Designing a minibinder against a bacterial Nudix hydrolase domain-containing protein

Target sequence: MNHTGTVSVGFHNIGTIDDHLLRYAVICSFHGDKLVCVRHHKRSTWEIPGGRRELGESMDETARRELFEETGAEYFDIQSVCEYHVLMNEQYSFGRIYTSNIQVFGELPVSEIVEVKLFEKLPDFLTYPDIQPKLLEKALSLKASETKSFY

Starting binder: DEDEPEDARAFVEELKDGFYSLDFRDYLKEIADGKGIESLSRAQKEALQAILYNYLFFLKTGPYPGEDEDDFSEDDKLILAAYEKLKEELEKEQ

Predicted complex (target, then binder):
């Protein structure tokens, strides 16, 4: 099904978007050299791990909670890399993008996610095809430039 | 009567700074129960209502606008209840 209207995605340095507007954490997650994606029980599509901020949480707390809840990650690092907005149909979504290297997966917690899978590249059937490739591309560009010795 | 613009501005900054605090969540529970609203000026009520409106209806969507409109979290329900209570009180004042 085609989207209605135009999607605009923009990126910002950490700290640029007012904290109260930051509503979503997106965690570009890796295990070794493979990308970690998740599948919602109501969908047949794949997503980059992430989710909505809850009252009482910092953005970093949201990111850690969502990564655990959606992937079962038990031992991992996590780093914020930038902030983003999405504009579509006169509505804004603001979030923070993280990268994570997951070293150890535990049992997948009971949640809305039913499957965690490793991919060599972003899969073709994405839940958010007009957004998530752009988010991942930006995250990878910043990760490489900041952590060339990281590998 | 109507607040000085500077008073409402300071209130808005406090709301923004603490929006995701546990204290704010407790505050919203009180507002939803109809408590503490009478101590707010009209300008403060309008500012609070606008921030809650923005959360509920303008910034509600996830990474892909439109896909998450039917998923109301417990936080969303609380914020909606507080929003509706403020709307009721403001309508009484004209």
């Amino acid at each position: 099904m085609n989207h209605t209207g135009t999607v605009s995605v923009g990126f910002h340095n950490i700290g640029t978007i007012d904290d109260h507007l930051l509503r979503y954490a997106v965690i570009c997650s890796f295990h070794g050299d493979k990308l970690v994606c998740v599948r919602h029980h109501k969908r047949s599509t794949w997503e980059i791990p992430g989710g909505r901020r809850e009252l009482g949480e910092s953005m970093d707390e949201t990111a850690r909670r969502e990564l655990f809840e959606e992937t079962g990650a038990e031992y991992f690092d996590i780093q914020s890399v930038c902030e983003y907005h999405v504009l579509m149909n006169e509505q804004y979504s603001f979030g923070r993008i993280y990268t994570s290297n997951i070293q150890v997966f535990g049992e997948l917690p009971v949640s809305e996610i039913v499957e965690v899978k490793l991919f060599e590249k972003l899969p073709d059937f994405l839940t958010y095809p007009d957004i998530q490739p752009k988010l991942l591309e930006k995250a990878l560009s910043l990760k490489a430039s900041e952590t060339k010795s990281f590998y | 009567d109507e607040d000085e613009p500077e008073d409402a501005r300071a209130f808005v900054e406090e709301l923004k700074d603490g929006f995701y605090s546990l204290d704010f969540r407790d505050y919203l529970k009180e507002i939803a129960d109809g408590k503490g609203i009478e101590s707010l000026s009209r300008a403060q009520k309008e500012a609070l209502q606008a921030i809650l409106y923005n959360y509920l209806f303008f910034l509600k969507t996830g990474p892909y606008p439109g896909e998450d409109e039917d998923d109301f979290s417990e936080d969303d329900k609380l914020i909606l209840a507080a929003y509706e209570k403020l709307k009721e009180e403001l309508e009484k004042e004209q």

Every structure, gain and loss described here is a computational estimate, not a measurement.

Trial 1. Is predicted binding preserved, improved or reduced following the binder substitution K16N? Result: reduced. In helix 1, lysine and asparagine both rest against target H20, but the binder shifts, and its F19 loses contact with that histidine. The shorter, polar side chain may support this patch less well. The starting design remains the current lead.

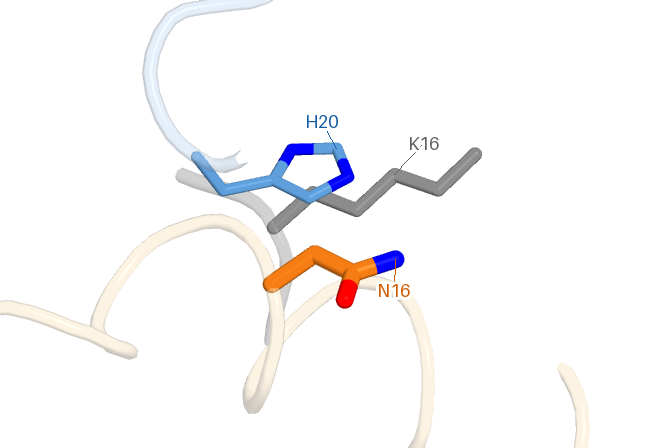
K16N beside target H20, with the old side chain gray, the new one orange and the target blue. Each close-up shows one of several predicted models, with close polar atoms joined by dashes; only those that persist from model to model count as bonds in the text.

Trial 2. Is predicted binding diminished in the F19G+N54Y+Y64S variant? Result: yes, greatly. In the current lead, loop residue F19 contacts target H20 and L55, loop residue Y64 contacts target H3, Y128 and I131, and N54 in helix 3 grazes target L21. The variant cannot be placed reliably. Losing the aromatic rings is a plausible cause, though no substitution is tested separately.

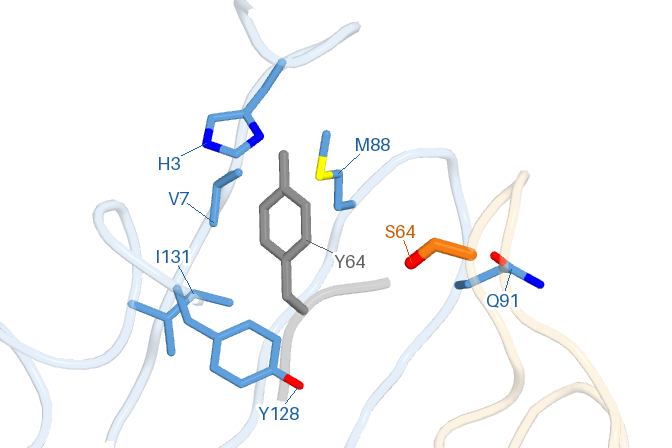
Y64S, laid onto the earlier design's pose, with target H3, Y128 and I131.

Trial 3. Would you classify Y20W+R25F+L59Y+Y64N as enhancing, reducing or neutral for predicted affinity? Result: strongly reducing. Binder W20, F25 and Y59 keep their predecessors' partners, with W20 adding a hydrogen bond to the backbone of target H20 and Y59 reaching target Y92. However, N64 loses target H3 and I131, while binder F19 and I79 lose target L55. These losses may outweigh the additions.

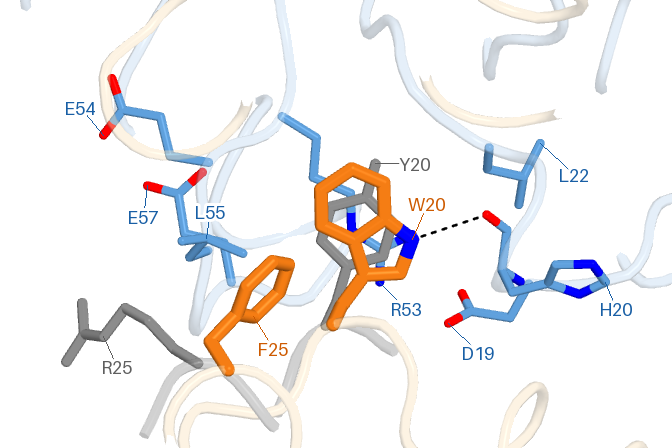
Y20W and R25F with target H20, R53, E54 and L55.

Trial 4. Is this binder predicted to be improved by E67A+D68L+D75E+I79V? Result: it appears not; computed binding worsens sharply. In the current lead, D75 and I79 in helix 4 press against target L55, and D75 hydrogen-bonds to its backbone. Binder loop residue E67 meets target Y128, while D68 has no stable partner. No dependable pose emerges, so disruption around target L55 is only a possible explanation.

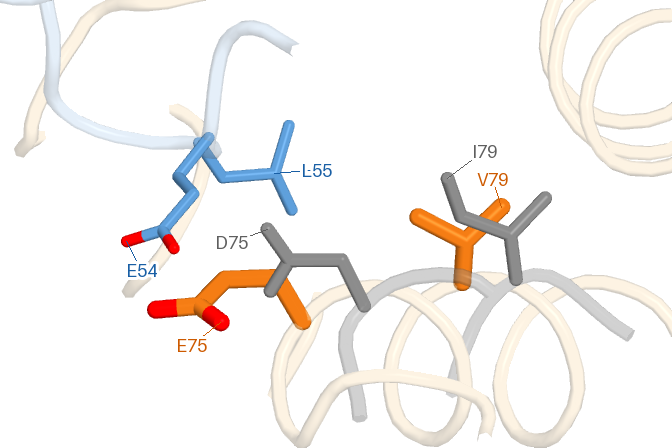
D75E and I79V with target E54 and L55.

Trial 5. True or false: with K16Y+F58Y+Y64D, the design is expected to bind less well than the current lead? Result: true. Binder Y16 still meets target H20, but Y58 in helix 3 loses the packing on target Y92, and D64 only brushes target Y128. The binder also shifts. A short, charged aspartate probably replaces an aromatic ring poorly, though its share of the decline is unknown.

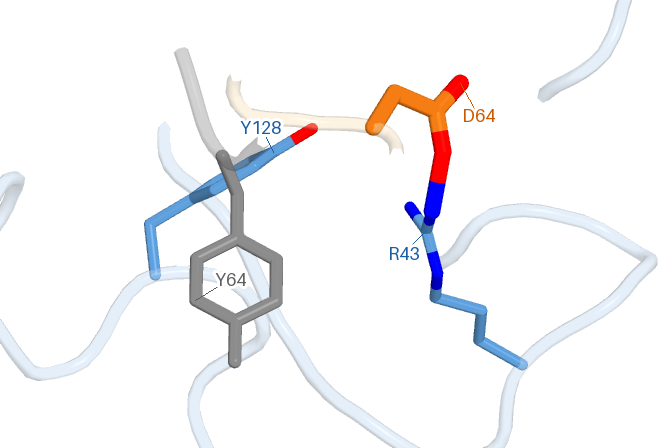
Y64D with target R43 and Y128, the old binder laid onto the new pose.

Trial 6. Is modelled binding preserved, improved or reduced following L28S+Y55Q+F58T+E67L? Result: greatly reduced. Helix 3 gives up the rings of Y55 and F58, which lie against target R23 and Y92 respectively. Binder L28, which grazes target L55, and E67, which meets target Y128, change too. The variant finds no convincing placement, perhaps because helix 3 offers less packing surface.

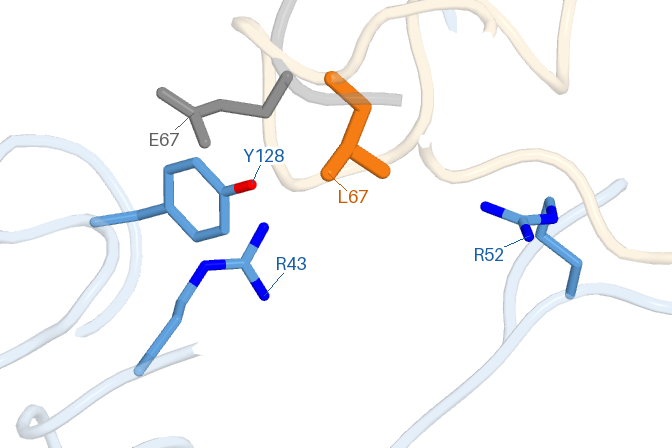
E67L with target R43, R52 and Y128.

Trial 7. Is computed binding diminished in the F19S+L28V+Y64L+D75V variant? Result: yes, severely. Binder F19, L28 and D75 all border target L55, and valine cannot make the side-chain hydrogen bond of D75. Position 64 also loses the ring that meets target Y128 and I131. Without a trustworthy pose, any of these could be responsible.

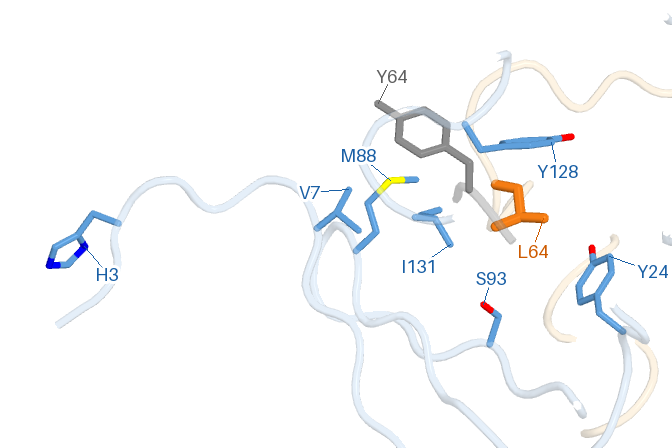
Y64L with target H3, Y24, Y128 and I131.

Trial 8. How would you classify Y55N alone: enhancing, reducing or neutral for predicted affinity? Result: strongly reducing. Binder Y55 lies against target R23 and hydrogen-bonds to it through its own backbone. With asparagine, the complex cannot be modelled confidently. A broad ring suits packing against arginine, and this version of the binder may depend on that support.

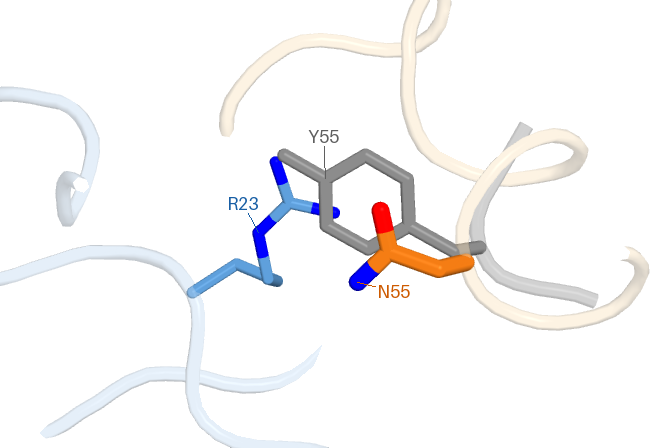
Y55N beside target R23.

Trial 9. Is this binder expected to be improved by T61F? Result: it appears not; predicted binding is far weaker. At the end of helix 3, T61 lightly touches target R23, Y24, Q91, Y92 and S93, whereas phenylalanine only skims target M88. The binder moves, gaining packing through F57 and F58 but losing the contacts of its L59 with target L21 and R23. The ring may be too bulky here.

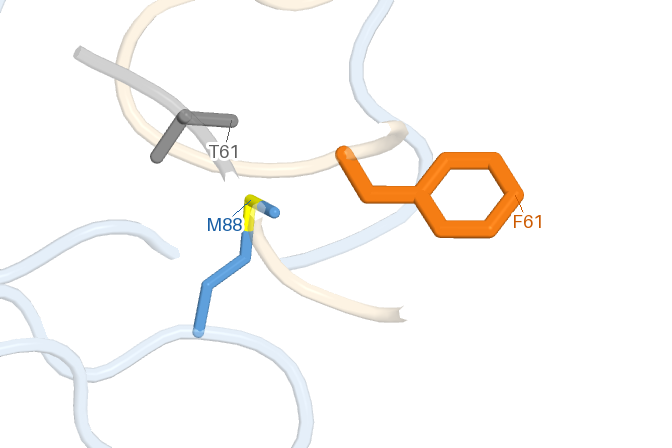
T61F with target M88, the old binder laid onto the new pose.

Trial 10. True or false: with K16L, the design is predicted to bind less well than the current lead? Result: false; predicted binding improves, and this variant becomes the current lead. Leucine sits against target H20 just as lysine does, so the contacts do not explain the gain. A medium-sized nonpolar side chain may suit the histidine ring better than lysine or asparagine.

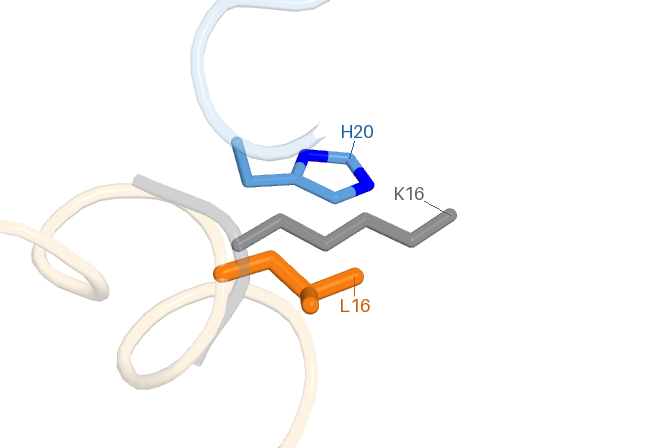
K16L beside target H20.

Trial 11. Is predicted binding preserved, improved or reduced following R25K+Y55N+G66P+D75S? Result: improved, and all four substitutions enter the current lead. Binder S75 keeps aspartate's contacts with target L55 and adds packing and hydrogen bonds with target E54, plausibly because a neutral hydroxyl suits an acidic neighbour. Binder K25 still meets target L55, and loop residue P66 newly brushes target R52. Binder N55 hydrogen-bonds to target R23 through its side chain but loses a bond that tyrosine makes to target R52. Why is Y55N tolerated now, after trial 8? The pose shifts and other residues differ, so context probably matters, but no single substitution can take the credit.

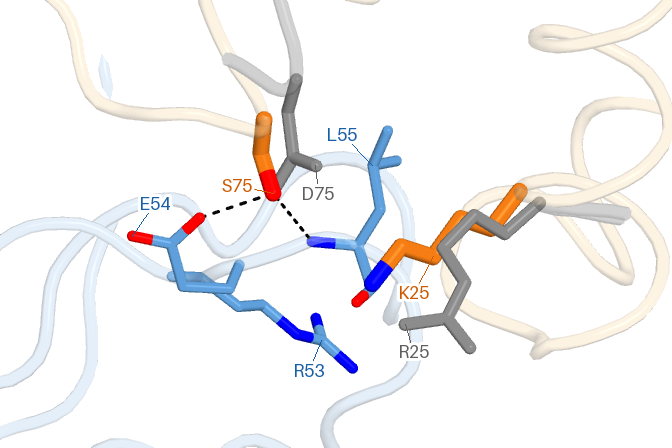
D75S and R25K with target R53, E54 and L55.

Trial 12. Is modelled binding diminished in the F57D+F58I+D76E variant? Result: no; it is enhanced, and this becomes the current lead. In helix 3, D57 trades packing on target Q91 for a hydrogen bond, and I58 leaves target Q91 and Y92 for R23. In helix 4, the longer E76 keeps the salt bridges to target R23 and R52 and adds packing against R52. Binder Y64 and P66 also engage that arginine, and binder T61 gains a hydrogen bond to target Q91. The benefit may be spread across this network.

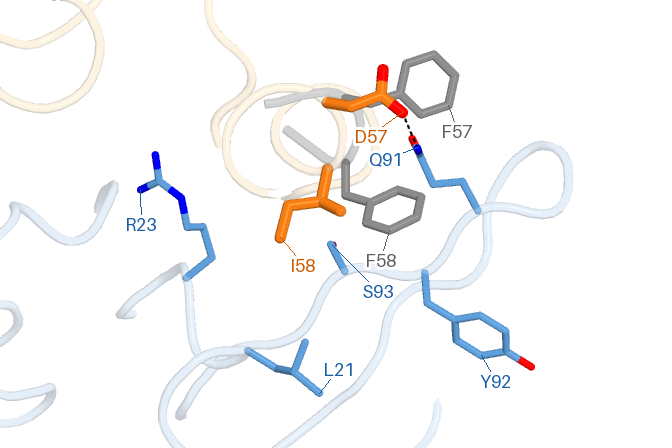
F58I and F57D with target R23, Q91 and Y92.

Trial 13. Would you call L16Y+T61Y+G62D+S75V enhancing, reducing or neutral for computed affinity? Result: strongly reducing. In the current lead, T61 nestles among target V86, M88, Q91 and S93, G62 skims the nearby surface, and L16 meets target H20. The variant has no reliable pose. Tyrosine at 61 may crowd the site, echoing trial 9, and valine at 75 lacks the hydroxyl that bonds to target E54 and L55, but neither effect is isolated.

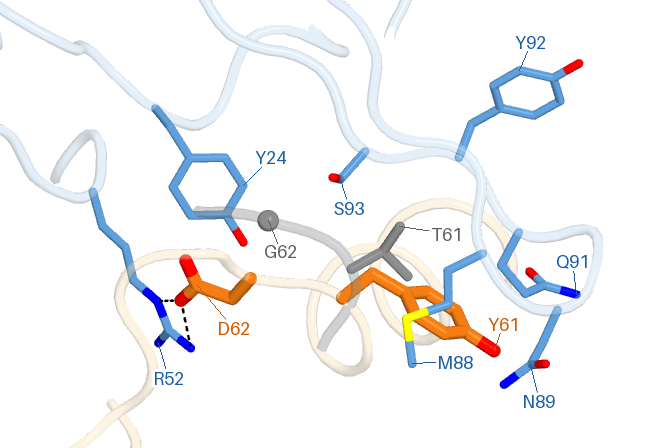
T61Y and G62D with target Y24, M88, Q91 and S93.

Trial 14. Is this binder predicted to be improved by F24Y? Result: it appears not; modelled binding falls steeply. In helix 2, F24 only grazes target L55, and tyrosine makes no lasting contact. Elsewhere, binder T61 loses packing on target V86 and S93 and its hydrogen bond to Q91, although new bonds form to target R23 and S93. The local contacts do not explain so large a drop; the added hydroxyl may disturb the binder's own packing.

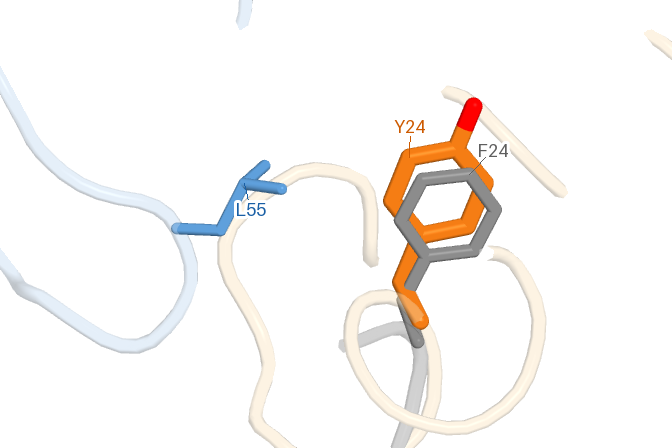
F24Y with target L55.

Trial 15. True or false: with D57N+L59A+P63G, the design is expected to bind less well than the current lead? Result: true, by a wide margin. In the current lead, D57 hydrogen-bonds to target Q91, L59 lies against target R23 and R52, and P63 fits against target Y24, Y84 and I131. The variant cannot be positioned with confidence. Alanine and glycine remove nonpolar surface, and glycine may also loosen the loop.

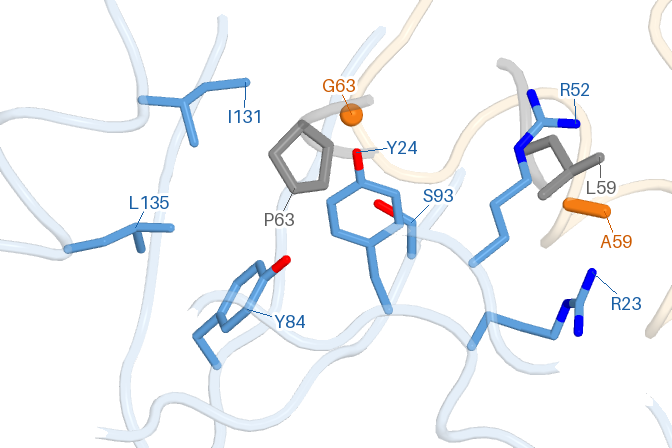
P63G and L59A with target R23, Y24, R52, Y84 and I131.

The best design overall is that of trial 12, which carries K16L+R25K+Y55N+F57D+F58I+G66P+D75S+D76E. It is predicted to bind far better than the start, with a confidently modelled interface.

Final binder: DEDEPEDARAFVEELLDGFYSLDFKDYLKEIADGKGIESLSRAQKEALQAILYNNLDILKTGPYPPEDEDDFSESEKLILAAYEKLKEELEKEQ

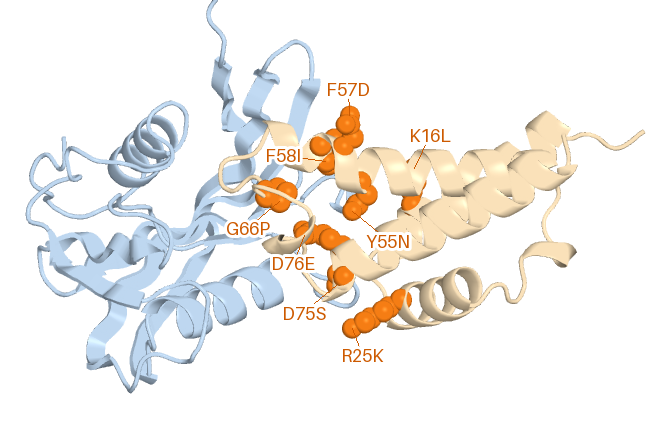
The final complex, with the target pale blue, the binder pale orange and side chains that differ from the start as orange spheres.

What, then, does this target want? Around target H20 and L55, the predictions favor nonpolar packing from binder L16, F19, Y20 and I79, with a small hydroxyl at binder position 75 for target E54. Around target R23 and R52, they favor an acidic E76 and aliphatic I58 and L59. Near target Q91, they favor a hydrogen-bonding D57 and a compact T61. In the binder's loop, they favor the rings of P63 and Y64 against target Y24 and its neighbours. Most of these preferences are inferred from grouped substitutions and modelled contacts; only K16L is an improvement on its own.

The predictions disfavor bulky rings at binder position 61, tyrosine at 24, asparagine at 16, and combinations that strip the side chains of F19, L59, P63 or Y64. They accept asparagine at 55 only in company with other substitutions.